Scientist: The target is NAD(P)H-quinone oxidoreductase subunit J from Prochlorococcus marinus: MNEETQTSELTNTDQGPQIEPGPISKWLNQKGLIHKLLEPDEIGIENLGVDPQQLFKIVSELKMNGFNYLQCQGGYDEGPGLSLVCFYHLMEMKDFNEGDKPREVRLKVFLDRNGSLRVPSLYKLFRGCDWQERETYDMFGINFDGHPHPKRLLMPEDWRGWPLRKDYIQPDFYEMQDAY

The starting nanobody, numbered sequentially along its chain, is: EVQLVESGGGLVQPGGSLRLSCAASGRTFSDDDMAWYRQAPGKGRELVAGILRTGYLVYADSVKGRFTISRDNAKNTLYLQMNSLRPEDTAVYYCVAQVEDDDDDDDYGAYTYDYWGQGTLVTVSS

Structure prediction before any mutation:
Amino acid sequence: MNEETQTSELTNTDQGPQIEPGPISKWLNQKGLIHKLLEPDEIGIENLGVDPQQLFKIVSELKMNGFNYLQCQGGYDEGPGLSLVCFYHLMEMKDFNEGDKPREVRLKVFLDRNGSLRVPSLYKLFRGCDWQERETYDMFGINFDGHPHPKRLLMPEDWRGWPLRKDYIQPDFYEMQDAY
Amino acid sequence: EVQLVESGGGLVQPGGSLRLSCAASGRTFSDDDMAWYRQAPGKGRELVAGILRTGYLVYADSVKGRFTISRDNAKNTLYLQMNSLRPEDTAVYYCVAQVEDDDDDDDYGAYTYDYWGQGTLVTVSS
């Protein structure tokens, strides 16, 4: 049995994670839509990193090509000194014949907590994300450009800080209770 | 009540041009995504071109550079200008409006509801 000679031009700067592009990444590449490969989740769903400037364009293309269901939008904090992340789970919702499989993908936008915390709102593409974007702003301080109601949702409007950040220090709770 | 009516199809020689129109009624579609789909004999429906309510344009690779989608919101009409037509463009062309389903819960409007026209036949043959 012959083993193919493995010839690779290894450079230490080119050695990234060993992540194979999935079907959706390949499709985006054919369209010239810039993204990064991220590690798939445990059930194999593609995760793709997207710059804020590319988000609206990529979601627009996905929507017109069958991804008509934004199942979830949210945020999380990778930890102090690390990124805030805005994520989106997109799915195909249609009747499928036997043998067809609905496609799904998760997009993530990594934001420098010390930089501009702005992403385009997806409200004009998926009106149902109105409250999810407001919640993400309210909890993390990520701004959604073009959102029709860019205000706090769960916290009072004059609340200081972003409660789900890992470096959050809760304001004096005694004063909040006295305002009751 | 909601109707999409395509027109402008016909027989054309390769290299020719046609302009399809889709007159919409029963609803103003200025805030909806709209698209042209086509179905060749014996094949499934495929996206040809789309225009999102934001004005963003999407084209199938096979038609990019030859077809132009546009709409006139004042006339509630969608257009497809088809140039440099090829025999493989032969199909029934459908106008589609994609509307978010407002029957769903009020905090998550997940589904896009499609309205389809009856189609207009384009035949490209020498």

Colleague: All structures and binding outcomes here are predictions rather than measurements.

Scientist: What happens with Thr54Ser/Thr112Phe, in the binder's CDR2 and CDR3?

Colleague: Computed binding goes up sharply, and this design becomes the reference. Thr112 only grazes the target, whereas the larger Phe112 rests against target Tyr69 and Met93, plausibly burying hydrophobic surface. Ser54, a methyl group smaller than threonine, stays against target Lys124 but loses target Phe56. This design alone cannot divide the credit between the mutations.

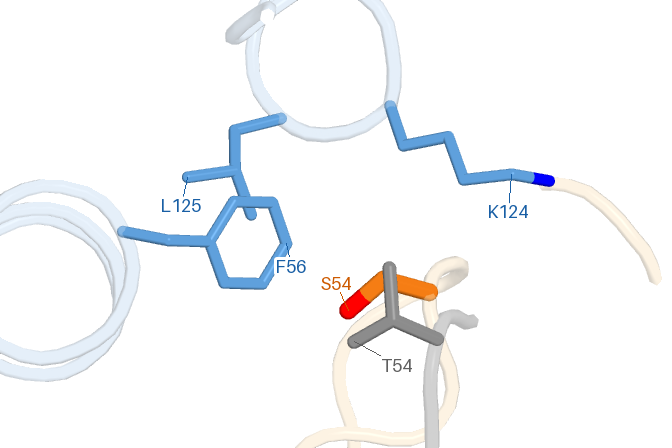
Thr54Ser near target Phe56, Lys124 and Leu125, with the old side chain gray, the new one orange and target residues blue. In every panel, a dashed line is a polar contact in that particular model; only those that persist from model to model count as bonds in the text.

Scientist: What about Gly50Tyr/Val58Tyr, both in CDR2?

Colleague: Computed binding goes down steeply, so the reference stands. There, Gly50 lies at the edge of target Met64, and Val58 touches target Glu61 and Met64. The variant cannot be placed reliably, so its contacts are unknown. Two bulky rings may crowd this target helix.

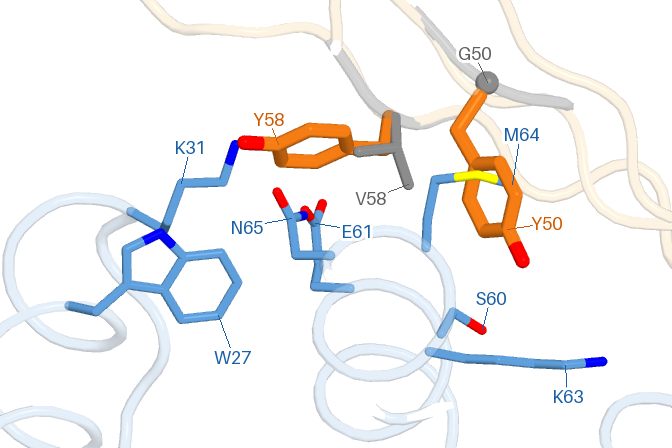
Gly50Tyr/Val58Tyr laid onto the reference pose, near target Glu61, Met64 and Asn65.

Scientist: How does Thr28Asp/Leu52Tyr/Arg53Phe fare, spanning CDR1 and CDR2?

Colleague: Computed binding goes up, and all three mutations enter the reference. Tyr52 keeps leucine's contacts with target Ser60, Lys63 and Met64, reaches Leu125, and hydrogen-bonds to the Ser60 and Met64 backbones. Phe53 gives up arginine's hydrogen bonds to the target backbone and lies against Lys124, Leu125 and Arg127, probably relieving repulsion from the positive Arg127. Position 28 has no lasting contact either way. Elsewhere, binder Tyr37 and Ser54 gain hydrogen bonds to the target backbone, while binder Tyr56 loses its bond to target Glu61. No single mutation can claim the gain.

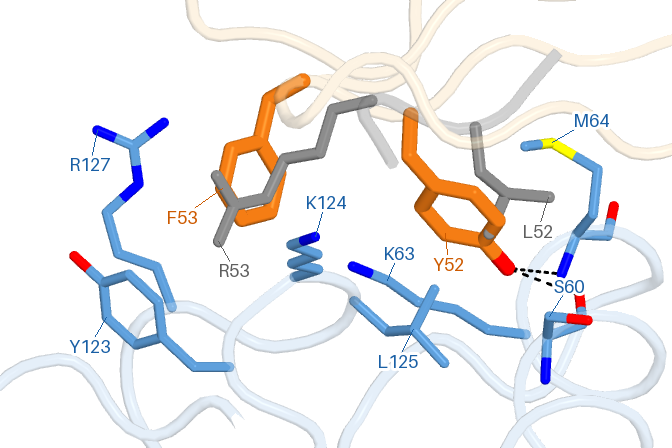
Leu52Tyr/Arg53Phe with target Ser60, Met64, Lys124, Leu125 and Arg127.

Scientist: And Gln98Met, in CDR3?

Colleague: With methionine, computed binding goes up, making this the new reference. Gln98 scarcely reaches target Met64, but Met98 settles against it. A flexible, nonpolar side chain probably suits that hydrophobic neighbour better than a polar amide does.

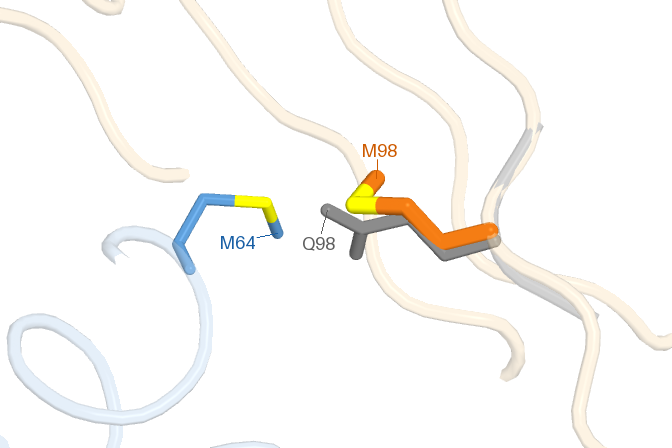
Gln98Met beside target Met64.

Scientist: What does Tyr52Phe do in CDR2?

Colleague: Computed binding holds about level, and the reference keeps tyrosine. Phe52 loses the hydrogen bonds to the target backbone but still meets Ser60, Lys63, Met64 and Leu125. That suggests the ring's fit matters more than the hydroxyl.

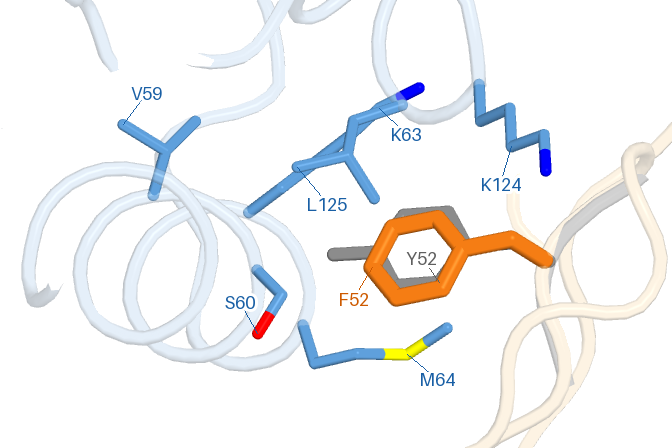
Tyr52Phe among target Ser60, Lys63, Met64 and Leu125.

Scientist: What comes of Asp102Tyr, in CDR3?

Colleague: Computed binding is essentially unchanged, and the mutation is not kept. Neither side chain makes a consistent target contact, which may be why exchanging a charge for a ring matters so little.

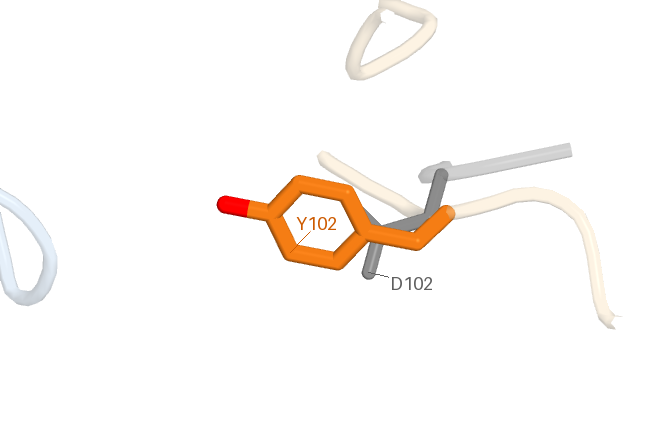
Asp102Tyr, with no target residue close enough to be drawn.

Scientist: How about Tyr52Ala, in CDR2?

Colleague: Computed binding goes down, so Tyr52 stays. Alanine's methyl only brushes target Met64 and Lys124, and binder Met98 also loses its contact with Met64. Since phenylalanine is tolerated here, the missing ring is a likelier cause than the missing hydrogen bonds.

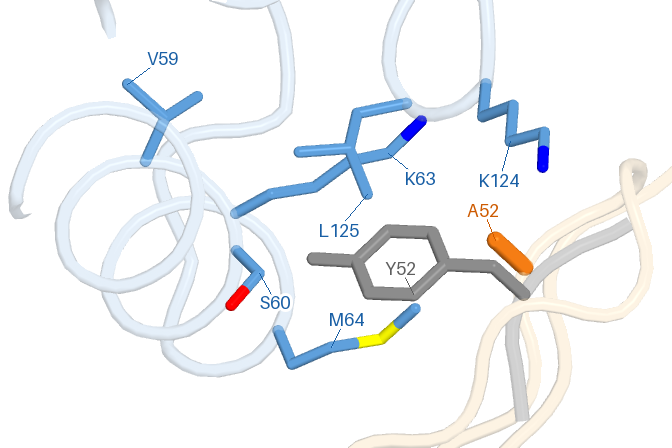
Tyr52Ala with target Ser60, Met64, Lys124 and Leu125.

Scientist: And Tyr52Pro/Phe112Ser, across CDR2 and CDR3?

Colleague: Computed binding goes down a long way, and neither is retained. Pro52 touches only target Met64 and Leu125. Ser112 trades the ring's packing against target Asn68, Tyr69 and Met93 for hydrogen bonds to Lys63 and Asn68. The binder shifts, and its Phe53 loses target Leu125 and Arg127. New polar contacts, including a salt bridge from binder Asp32 to target Arg127, apparently cannot replace the lost packing, though either mutation could dominate.

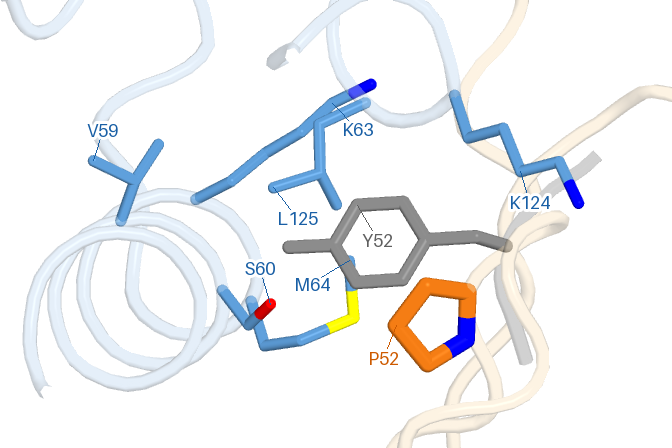
Tyr52Pro near target Ser60, Lys63, Met64 and Leu125.

Scientist: What is the result of Met34Phe/Phe53Glu, in CDR1 and CDR2?

Colleague: For this pair, computed binding goes down, leaving the reference as it is. Position 34 hardly meets target Met64 in either form. Glu53 loses the ring's contacts with target Lys124, Leu125 and Arg127 and forms no stable salt bridge, despite the positive charges there. The pose moves, and binder Tyr52 and Ser54 lose their bonds to the backbones of target Met64 and Lys124. Losing the ring is a plausible cause, but Phe34 could contribute.

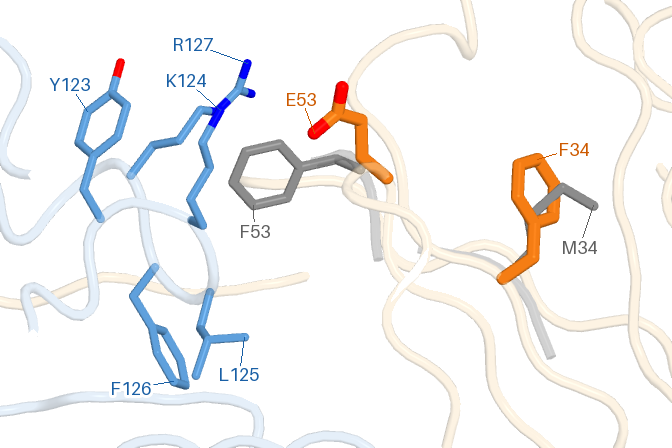
Met34Phe/Phe53Glu with the target stretch from Tyr123 to Arg127.

Scientist: What about Asp31Glu/Gly50Phe/Tyr56Gln, in the same loops?

Colleague: Computed binding goes down heavily, and the design is set aside. In the reference, the Asp31 backbone hydrogen-bonds to target Arg127, and binder Tyr56 covers target Phe56, Ser60 and Leu125. The variant has no dependable pose to compare. A ring replacing Gly50 again accompanies a large loss, hinting at limited room near target Met64, but again other mutations come with it.

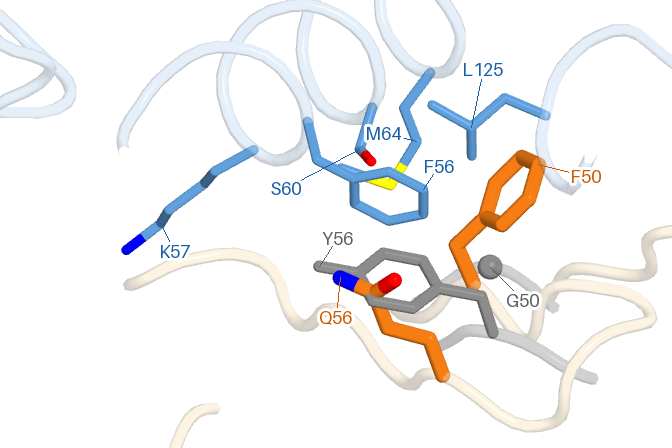
Gly50Phe/Tyr56Gln near target Phe56, Ser60, Met64 and Leu125.

Scientist: How does Met34Ser/Tyr56Phe do, also in CDR1 and CDR2?

Colleague: Computed binding goes down, so both are dropped. Without the hydroxyl, binder residue 56 still meets target Phe56 and Ser60 but loses Leu125. Ser34, like methionine, has only marginal contact with target Met64. Position 34 usually points into a nanobody's core, so the cost could come from weaker loop support or from the lost contact.

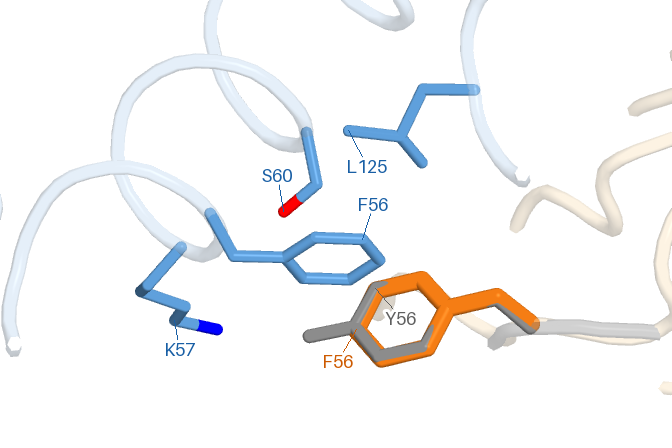
Binder Tyr56Phe beside target Phe56, Lys57, Ser60 and Leu125.

Scientist: And Ala35Ile/Ile51Tyr/Phe53Glu, again in those loops?

Colleague: Here computed binding goes down greatly, and the reference is unchanged. No trustworthy pose emerges to explain it. Ala35 and Ile51 only skim target Met64, so enlarging them may disturb the binder's own packing, while Glu53 removes the ring that meets the target's Lys124 loop. Their effects cannot be separated.

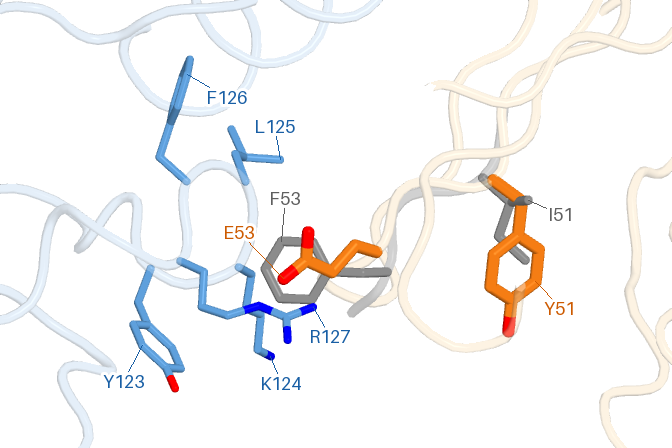
Ile51Tyr/Phe53Glu laid onto the reference pose, beside target Tyr123 to Arg127.

Scientist: What happens with Tyr113Asp, in CDR3?

Colleague: Computed binding stays about the same, and Tyr113 remains. Tyrosine touches target Asp95, while aspartate finds no steady partner, so that contact seems to contribute little.

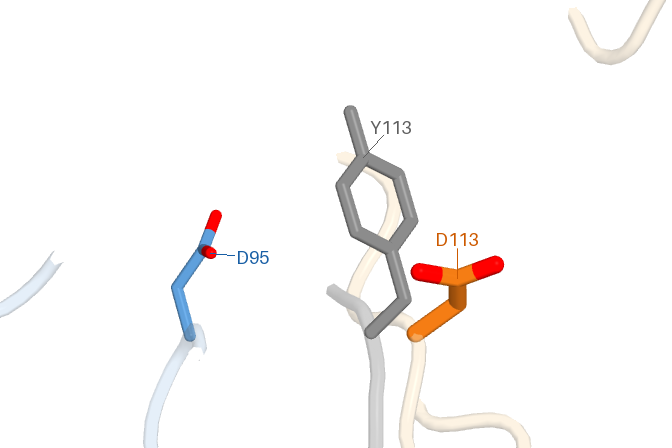
Tyr113Asp near target Asp95.

Scientist: What does Tyr52Ser do in CDR2?

Colleague: Computed binding goes down drastically, and the reference keeps Tyr52. The binder no longer has a well-defined placement. Small, polar serine presumably cannot span target Ser60, Lys63, Met64 and Leu125 as either aromatic ring does, and a hydroxyl alone is no substitute.

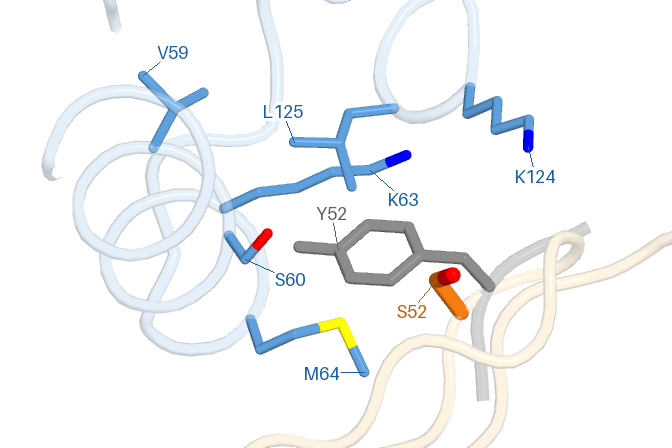
Tyr52Ser with target Ser60, Lys63, Met64 and Leu125.

Scientist: And Ser54Thr, restoring the starting residue in CDR2?

Colleague: Computed binding goes down sharply, so Ser54 stays. Both residues touch target Lys124 and hydrogen-bond to its backbone, and binder Val58 even gains contact with target Met64, so the contacts do not explain the loss. The result suggests that serine contributed to the gain from Thr54Ser/Thr112Phe, although its neighbours have since changed.

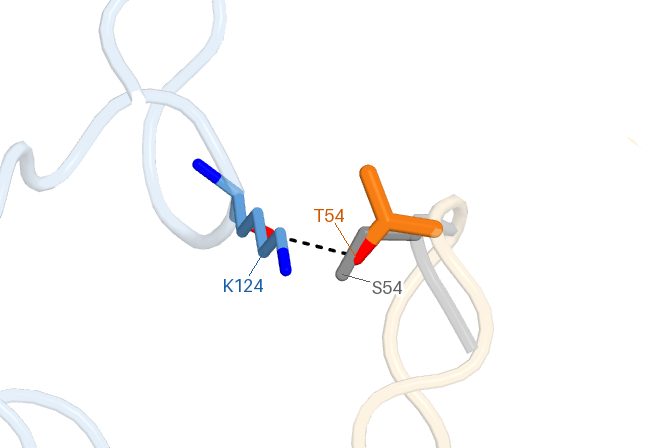
Ser54Thr beside target Lys124.

Scientist: Which design comes out best overall?

Colleague: The one carrying Thr28Asp/Leu52Tyr/Arg53Phe/Thr54Ser/Gln98Met/Thr112Phe. Relative to the start, computed binding goes up greatly, and the interface is predicted with confidence. Its sequence is: EVQLVESGGGLVQPGGSLRLSCAASGRDFSDDDMAWYRQAPGKGRELVAGIYFSGYLVYADSVKGRFTISRDNAKNTLYLQMNSLRPEDTAVYYCVAMVEDDDDDDDYGAYFYDYWGQGTLVTVSS

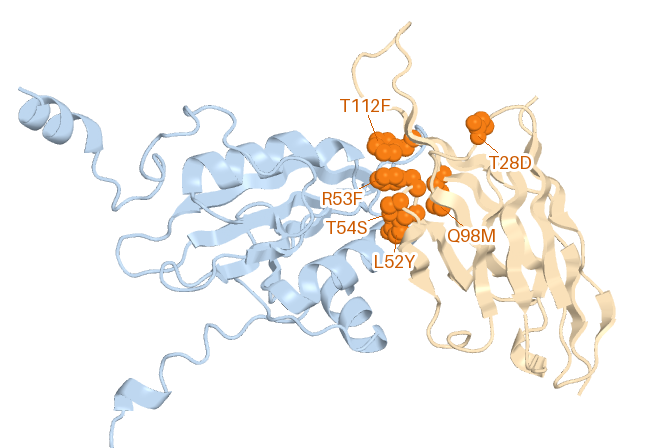
The final complex, with the target pale blue, the binder pale orange and side chains that differ from the start as orange spheres.

Scientist: So what does this target want from a binder?

Colleague: The predictions favor an aromatic CDR2 lying across the target's Ser60 to Met64 helix and Lys124 to Arg127 stretch. Single mutations give the clearest preferences on the binder: tyrosine or phenylalanine at 52, serine over threonine at 54, and methionine over glutamine at 98, against target Met64. Binder Phe53, Tyr56 and Phe112 extend the packing, with Phe112 reaching target Tyr69 and Met93, though their support comes only from combined mutations. Binder Asp33 forms a salt bridge with target Lys63, and framework Tyr37 and Leu47 meet target Met64, but none of these is varied.

The predictions disfavor small residues at binder position 52 and, less certainly, glutamate at 53 or a bulky ring at 50. Positions 102 and 113 tolerate the changes tried. Overall, modelled binding favors closely fitting nonpolar side chains around target Met64 and Leu125, with a small serine beside target Lys124.